Mutating an antibody Fv against an ArpU family regulator

The target is an ArpU family transcriptional regulator from Paenibacillus: MENARFKQVKKTLMDAAILKIAFDERSPDDDQRIQEFRSIAESVELAVCQLTSQEQTLINSRYFNNEAMDTTDPEVYRAMGISAASYYKIRLKAFEKLAEHLHLGVDQIDDT

The starting binder is an antibody Fv: VH: QVQLQQSGPGLVKPSGTLSLTCAVSGASISGNYQYSWVRQSPGRGLEWIGGIFGNGTAFYSPSLKSRVTMSVDQPKNQFSLHLTSVTAADTAVYYCARLDKNTAYWGQGTLVTVSS VL: DIQLTQSPSSLSVSVGDRVTITCRASQAIRKKLAWYQQKPGKAPKLLLYAASNLASGVPSRFSGSGSGTDFTLTISSLQPEDFATYYCQHSGLLVFFGGGTKVEIK

Co-folded model of the target and the binder:
Amino acid sequence: MENARFKQVKKTLMDAAILKIAFDERSPDDDQRIQEFRSIAESVELAVCQLTSQEQTLINSRYFNNEAMDTTDPEVYRAMGISAASYYKIRLKAFEKLAEHLHLGVDQIDDT
Amino acid sequence: QVQLQQSGPGLVKPSGTLSLTCAVSGASISGNYQYSWVRQSPGRGLEWIGGIFGNGTAFYSPSLKSRVTMSVDQPKNQFSLHLTSVTAADTAVYYCARLDKNTAYWGQGTLVTVSS
Amino acid sequence: DIQLTQSPSSLSVSVGDRVTITCRASQAIRKKLAWYQQKPGKAPKLLLYAASNLASGVPSRFSGSGSGTDFTLTISSLQPEDFATYYCQHSGLLVFFGGGTKVEIK
Repeated sequence: MENARFKQVKKTLMDAAILKIAFDERSPDDDQRIQEFRSIAESVELAVCQLTSQEQTLINSRYFNNEAMDTTDPEVYRAMGISAASYYKIRLKAFEKLAEHLHLGVDQIDDT
Repeated sequence: QVQLQQSGPGLVKPSGTLSLTCAVSGASISGNYQYSWVRQSPGRGLEWIGGIFGNGTAFYSPSLKSRVTMSVDQPKNQFSLHLTSVTAADTAVYYCARLDKNTAYWGQGTLVTVSS
Repeated sequence: DIQLTQSPSSLSVSVGDRVTITCRASQAIRKKLAWYQQKPGKAPKLLLYAASNLASGVPSRFSGSGSGTDFTLTISSLQPEDFATYYCQHSGLLVFFGGGTKVEIK
């Protein structure tokens, strides 16, 4: 079961990954808007760094990278060498921590 | 423009550790791309060794994973390969690479010979 | 663990010939297959990605097709610069290469 909070976590991770690519491919710039985008991406990195090693592997491999749109959950848990059940348990814990660290909404449960 | 420059010794003793480094220019390694090591024995095909993301997350070829580690040095904009317990079978040209969906960047290649 | 089986392992052909190389995956990989060209002493060069899309700067005589497990690279009229070894490649979090197909002058 996935709720609106966890949809926000997914979007935030994938958007931050895109922002990091954009910064890496542009000349350095003091534009205030660019600095705000960099701060957002850094906040996501900091939140991910506070996860356990397995949680970081899962989140970085599935959501927080430039090819997340082409990645599936089975591809990740097979590459990690863990069961689907373990994978979804780890993902749930990671999402709860990220939603908390990134101050994302928590008051509804939603199907996707 | 993204460029990959390899460094490391070309001769390794049997049972030793093969160590190579790849310096990335034209992109920050802190970006969330997968950087890979690929090898090719003389007159043989390409073999992927492993890949690492800028955040340190790594995956390795199932056939090599017990002997391989990779690491990222974000300040130096570099990533590295360590392959332990080498034998003559590990003699190959080693490439670093970034193998994106629609683009590929390759290092210059390093011949590593495992010999006493 | 995905195995990519290329065939044939080598071809002896003439300039102007139509060349077809196949790649079979041991399990379905959708369209996540690329083709590379490699000349002696050089790093591989990306030709096709996502089964059928030409990489930047690749001539239109190269084409690709397939989805699932069976994939094909076609060179419609071989040119002198096309004598090389060709590899298929699948990239997920793990990366796999086919065994290669050497295209040689007859």

The site combines helices and loops. On the target, one helical stretch offers the nonpolar A17 and I21 beside the charged K20, D24 and E25. Farther along, N60 and S61 lead into a loop carrying F64, N65, N66 and the acidic E67 and D70, followed by a helix bearing E75, V76 and A79.

Binder residues are always labelled VH or VL, and numbering runs sequentially along each chain, without an antibody numbering scheme. Each candidate is made from the current lead, the best design so far, and compared with it. All structures and binding effects here come from computation, not measurement.

The first candidate carries VH N55→S in CDR-H2, where the asparagine hydrogen-bonds to target N60 and rests against it. The mutation is predicted to strengthen binding, and this becomes the current lead. Serine keeps both interactions, while the VH N32 backbone gains a hydrogen bond to target N66. A shorter polar side chain may do the same job while letting the neighbouring loop settle closer.

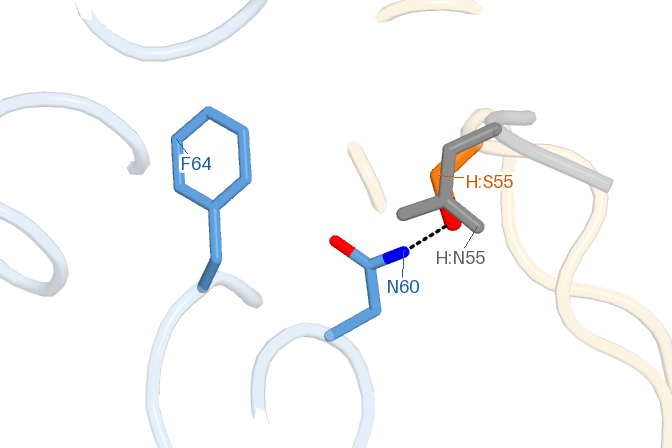
VH N55→S beside target N60 and F64, with the old side chain in gray, the new one in orange and target residues in blue. Dashes in these pictures mark polar contacts in a single prediction; the description keeps to bonds found in a majority of the models.

Nearby, VH F53→Y adds a hydroxyl to a ring that lies against target N65. Predicted affinity is much lower, so phenylalanine stays. The tyrosine makes no stable contact with the target, and VH N32 loses its backbone hydrogen bonds to target N66. The hydroxyl may be hard to accommodate without shifting the surrounding loops.

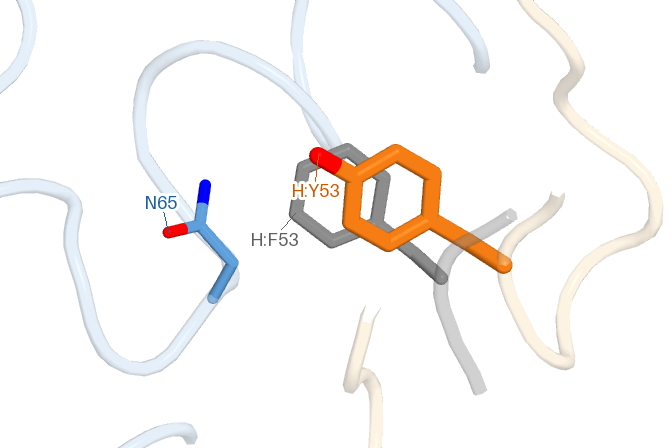
VH F53→Y beside target N65.

VH S55→G removes the side chain that now touches and hydrogen-bonds to target N60. This candidate is expected to be a weaker binder and is set aside. Glycine has no lasting contact with the target, which suggests that the serine contributes through its hydroxyl as well as its small size.

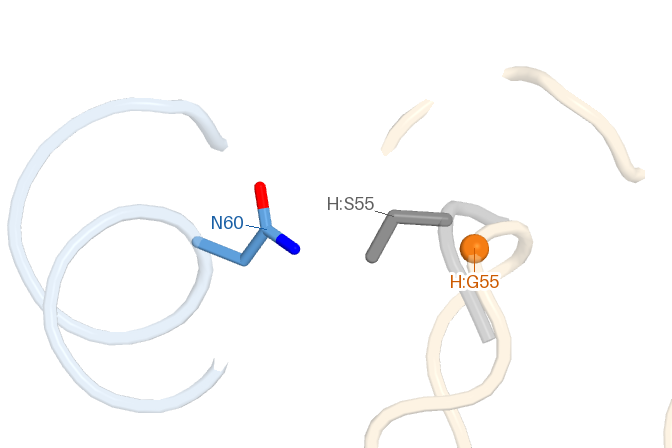
VH S55→G beside target N60.

Two mutations arrive together in CDR-H1, VH G31→R and VH N32→P. The glycine only grazes target N66, while the asparagine hydrogen-bonds to the backbone of target F64, leans on N65 and bonds to N66 through its own backbone. The pair is predicted to strengthen binding, and both are carried forward.

The arginine lies against target I21 and D24 and hydrogen-bonds to the I21 backbone. The proline nestles among target A17, K20, I21 and N65, preserving the backbone-to-backbone bond with N66. VH F53 also picks up target S61, although VH S30 loses a backbone hydrogen bond to target K20. Proline may stiffen the loop and cover nonpolar surface while arginine extends its reach, but their contributions cannot be separated.

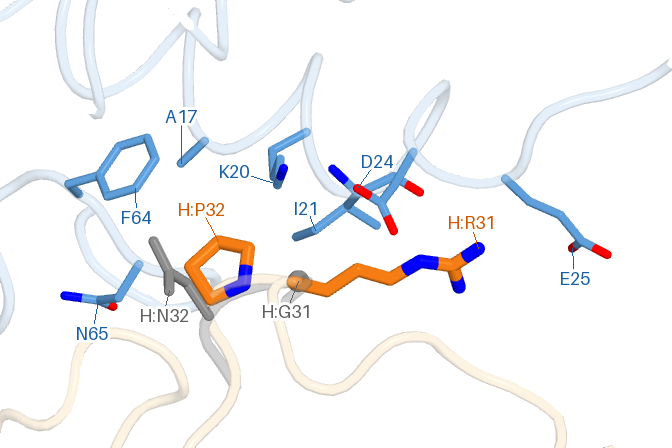
VH G31→R and VH N32→P with target A17, K20, I21, D24, E25, F64 and N65.

One position along, VH Y33→I replaces an aromatic ring that sits against target I21 and N66. Predicted affinity is higher, and isoleucine joins the current lead. It touches the same target residues, and VH F53 loses its contact with target S61, so the contacts do not explain the gain. A compact aliphatic group may simply fit better here.

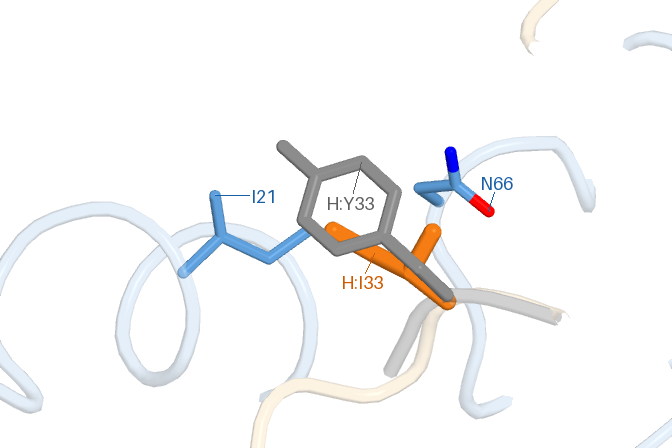
VH Y33→I beside target I21 and N66.

In CDR-L3, VL L93→A trims a leucine that fits against target S61, V76 and A79 and whose backbone hydrogen-bonds to target E75. This is predicted to weaken binding sharply, and leucine is retained. The variant cannot be placed on the target with confidence, so its contacts are unknown. Alanine is probably too short to cover this largely nonpolar patch.

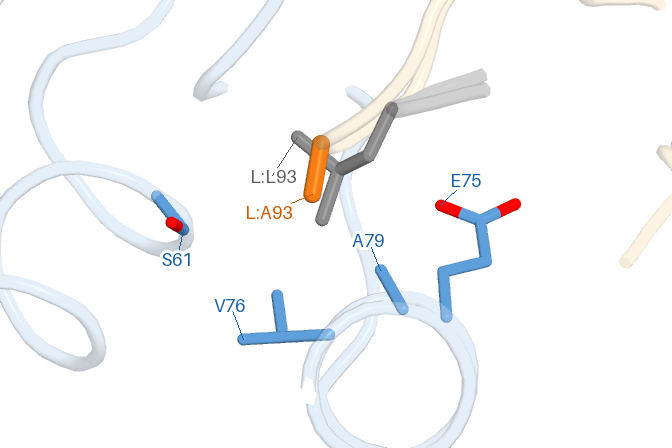
VL L93→A with target S61, E75, V76 and A79.

Back in CDR-H2, VH S55→T adds a methyl group to the residue hydrogen-bonding with target N60. The result is expected to be a much weaker binder, leaving serine in place. Threonine keeps the bond and presses against target N60 and F64, but VH R31 loses a salt bridge that it makes to target E25 in the current lead. Since serine also outperforms asparagine and glycine, this position seems to favor a hydrogen bond made with minimal bulk.

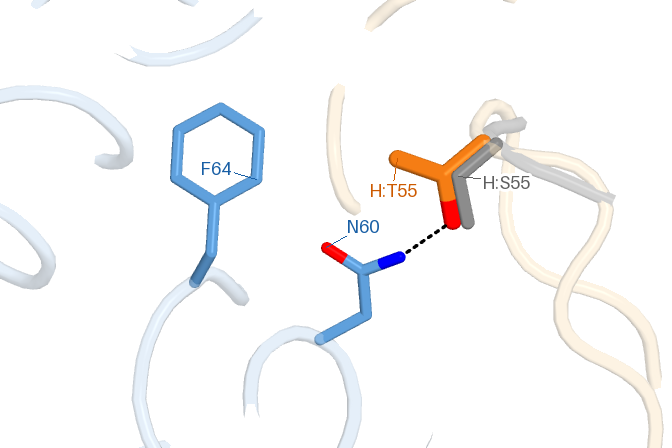
VH S55→T beside target N60 and F64.

VL K32→R swaps one positive residue for another in CDR-L1. The lysine forms a salt bridge with target E75 and a hydrogen bond to the backbone of target D70. Predicted affinity falls steeply, and the mutation is dropped. Arginine keeps both interactions and also rests against target D70, so the contacts offer no clear cause. Its broad, flat guanidinium group may suit the local geometry less well than lysine's compact tip.

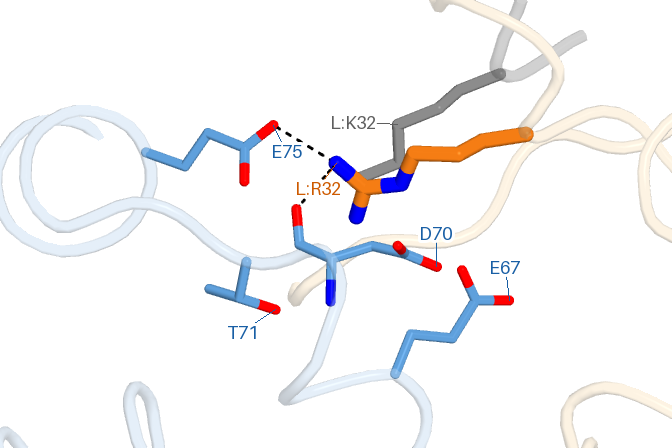
VL K32→R with target E67, D70, T71 and E75.

VL L93→F puts an aromatic ring where leucine meets target S61, V76 and A79. The mutation is predicted to weaken binding greatly, so the current lead stands. Phenylalanine reaches those residues plus target T71, but the backbone bond to target E75 disappears.

Other contacts shift too. VH R31 gains packing and a salt bridge with target D24, and VL R30 gains a salt bridge with target E75. Meanwhile, hydrogen bonds from VH S28 to target D24 and from VH K101 to target E67 are lost, and VH I33 leaves target I21. Such scattered changes suggest that the larger ring nudges the whole Fv out of position.

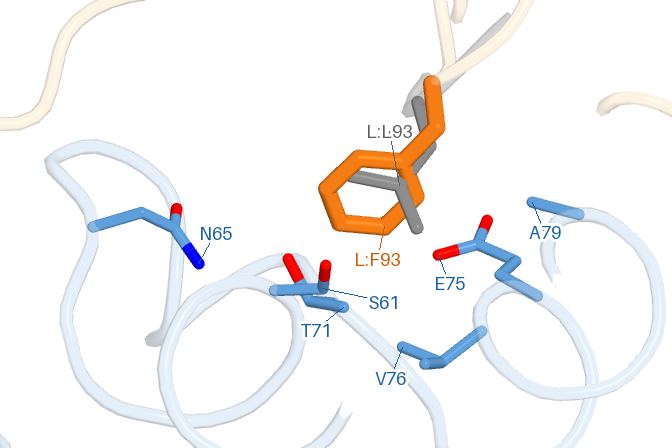
VL L93→F with target S61, N65, T71, E75, V76 and A79.

With VL L93→Y, the same leucine on target S61, V76 and A79 gives way to a ring bearing a hydroxyl. Predicted affinity is far lower, and leucine stays. No reliable binding arrangement emerges for this candidate. Together with alanine and phenylalanine, it points to a patch that prefers a medium-sized aliphatic side chain.

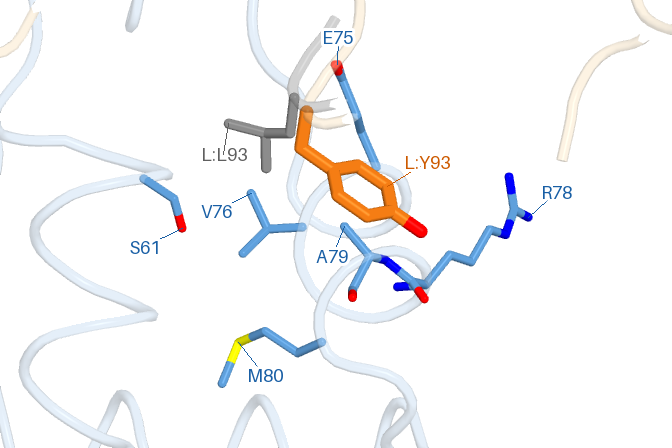
VL L93→Y laid onto the earlier design's pose, with target S61, E75, V76, R78, A79 and M80.

In CDR-H3, VH K101→Q neutralizes a lysine that forms a salt bridge with target D70 and bonds through its backbone to target E67. A much weaker binder is expected, and lysine is kept. Glutamine only brushes the two acidic residues. The positive charge probably helps hold CDR-H3 against this negative stretch of the target.

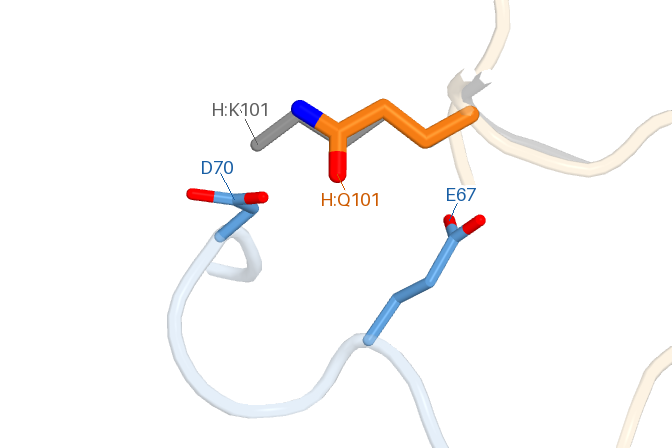
VH K101→Q beside target E67 and D70.

VH S28→R, in CDR-H1, replaces a serine that hydrogen-bonds to target D24. It is predicted to strengthen binding, and this candidate takes over as the current lead. The arginine lies along target D24, and their backbones share a hydrogen bond. VH A27 now touches target E25 and VH S30 settles against target D24, while VH R31 leaves target I21 and E25 for E45. The new arginine makes no salt bridge itself, so the benefit may come from repositioning the loop along an acidic surface.

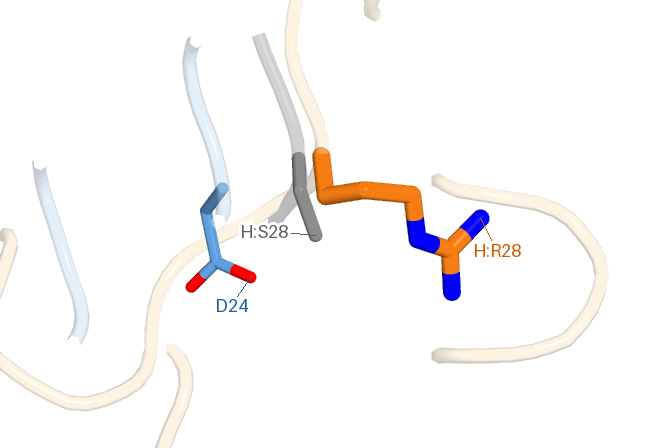
VH S28→R beside target D24.

In the same loop, VH S30→G takes away a side chain that touches and hydrogen-bonds to target D24. Predicted affinity drops a long way, so serine remains. Glycine hardly reaches that aspartate, and VH I33 loses contact with target N66. The missing hydroxyl and a more flexible backbone could both loosen the loop.

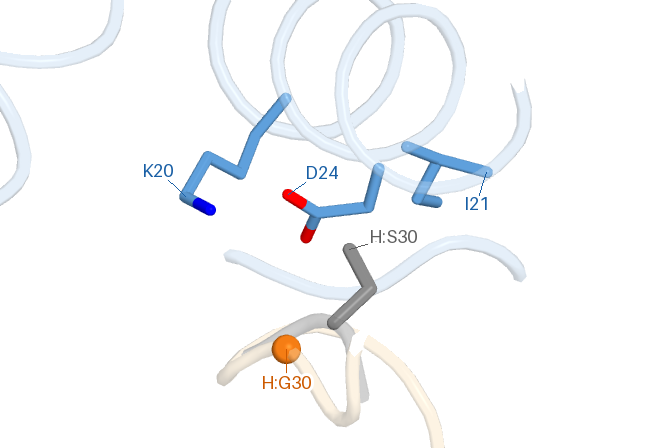
VH S30→G with target K20, I21 and D24.

VH S30→E exchanges that serine, with its bond to target D24, for a longer, negative side chain. This candidate is expected to be a weaker binder and is not kept. Glutamate touches target K20 and D24 and forms a salt bridge with K20, but its charge sits close to target D24 and E45. VH A27 loses target E25, VH R28 loses its backbone bond to target D24, and VH R31 loses its salt bridge to target E45. Repulsion likely outweighs the new attraction.

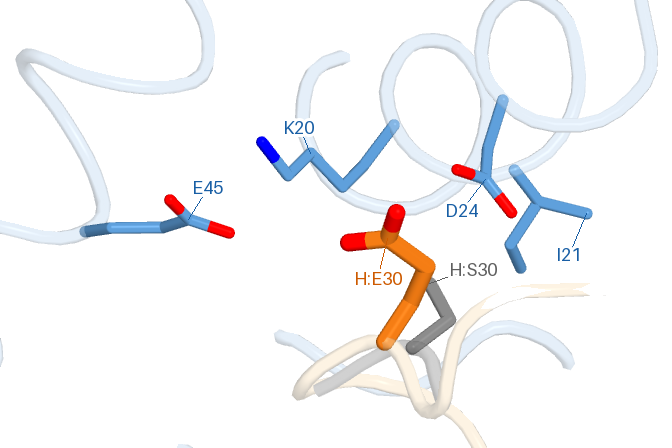
VH S30→E with target K20, I21, D24 and E45.

VH R31→Y substitutes a neutral ring for the arginine that lies against target E45 and pairs with its charge. Predicted affinity is lower, and arginine holds its place. Tyrosine contacts target E45 and F64, but the added packing apparently does not make up for the salt bridge.

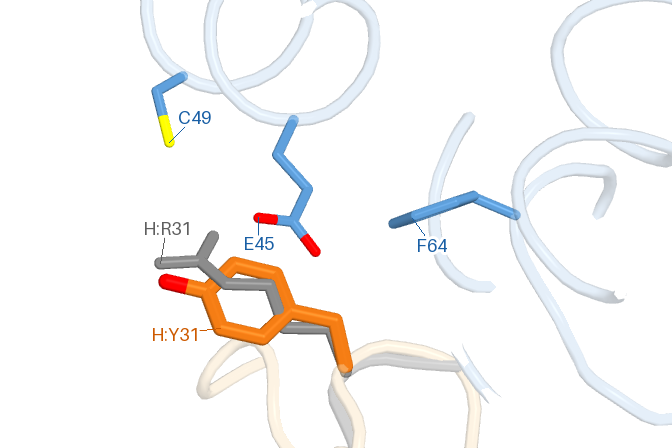
VH R31→Y with target E45, C49 and F64.

Another candidate combines VH R28→P with VH F53→Y. The arginine rests on target D24 and bonds to its backbone, while the phenylalanine rests on target N65. Together the mutations are predicted to weaken binding, and neither is adopted. Both new residues still touch their partners, but the backbone bond to target D24 is gone, plausibly because proline has no amide hydrogen and restricts the loop. VL L93 also loses its backbone bond to target E75, although VH D100 is no longer near the like charge of target E67. Tyrosine was unfavorable alone in an earlier lead, so the loss cannot be assigned to proline.

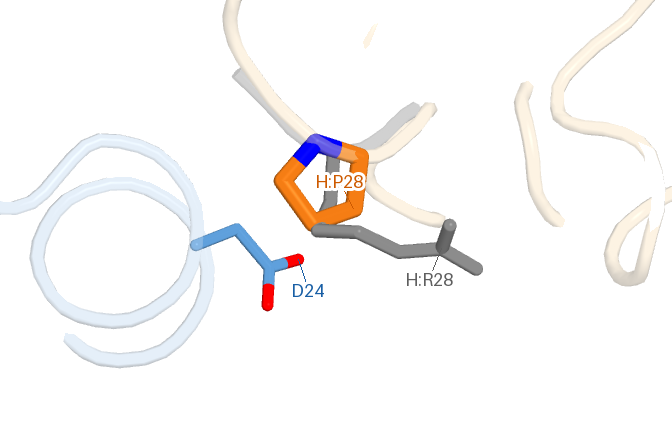
VH R28→P beside target D24.

The best design overall carries VH S28→R, G31→R, N32→P, Y33→I and N55→S, with VL unchanged. Its interface is modelled with confidence, and its predicted affinity is much higher than that of the starting Fv.

Its sequence is: VH: QVQLQQSGPGLVKPSGTLSLTCAVSGARISRPIQYSWVRQSPGRGLEWIGGIFGSGTAFYSPSLKSRVTMSVDQPKNQFSLHLTSVTAADTAVYYCARLDKNTAYWGQGTLVTVSS VL: DIQLTQSPSSLSVSVGDRVTITCRASQAIRKKLAWYQQKPGKAPKLLLYAASNLASGVPSRFSGSGSGTDFTLTISSLQPEDFATYYCQHSGLLVFFGGGTKVEIK

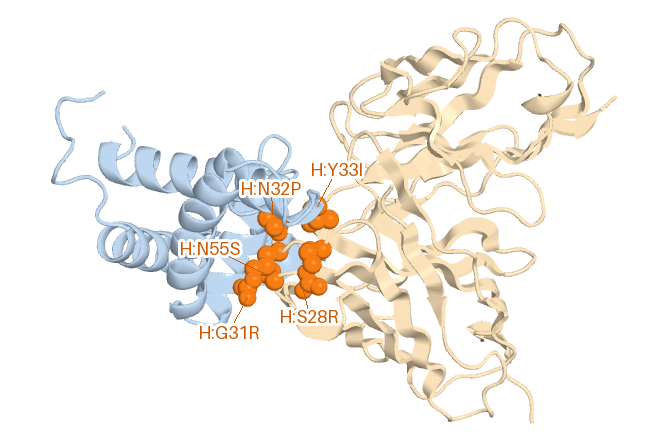
The whole final complex, with the target in pale blue, the binder in pale orange and side chains that differ from the start as orange spheres.

Against this target, the predictions favor a CDR-H1 that pairs polar contacts with compact nonpolar packing. That means arginine at VH 28 and serine at VH 30 along target D24, arginine at VH 31 facing target E45, and proline and isoleucine at VH 32 and 33 over target I21 and the loop around N66. In CDR-H2, they favor phenylalanine at VH 53 against target N65 and a small hydrogen-bonding serine at VH 55 for target N60. Lysines at VH 101 and VL 32 meet target D70 and E75, while leucine at VL 93 covers target S61, V76 and A79.

The predictions argue against glycine in place of the serines at VH 30 and 55, a negative charge near target D24, and removing the positive charge at VH 31 or 101. They also disfavor alanine or an aromatic ring at VL 93. Even conservative swaps call for care, since tyrosine at VH 53, threonine at VH 55 and arginine at VL 32 each bring a large predicted loss of affinity.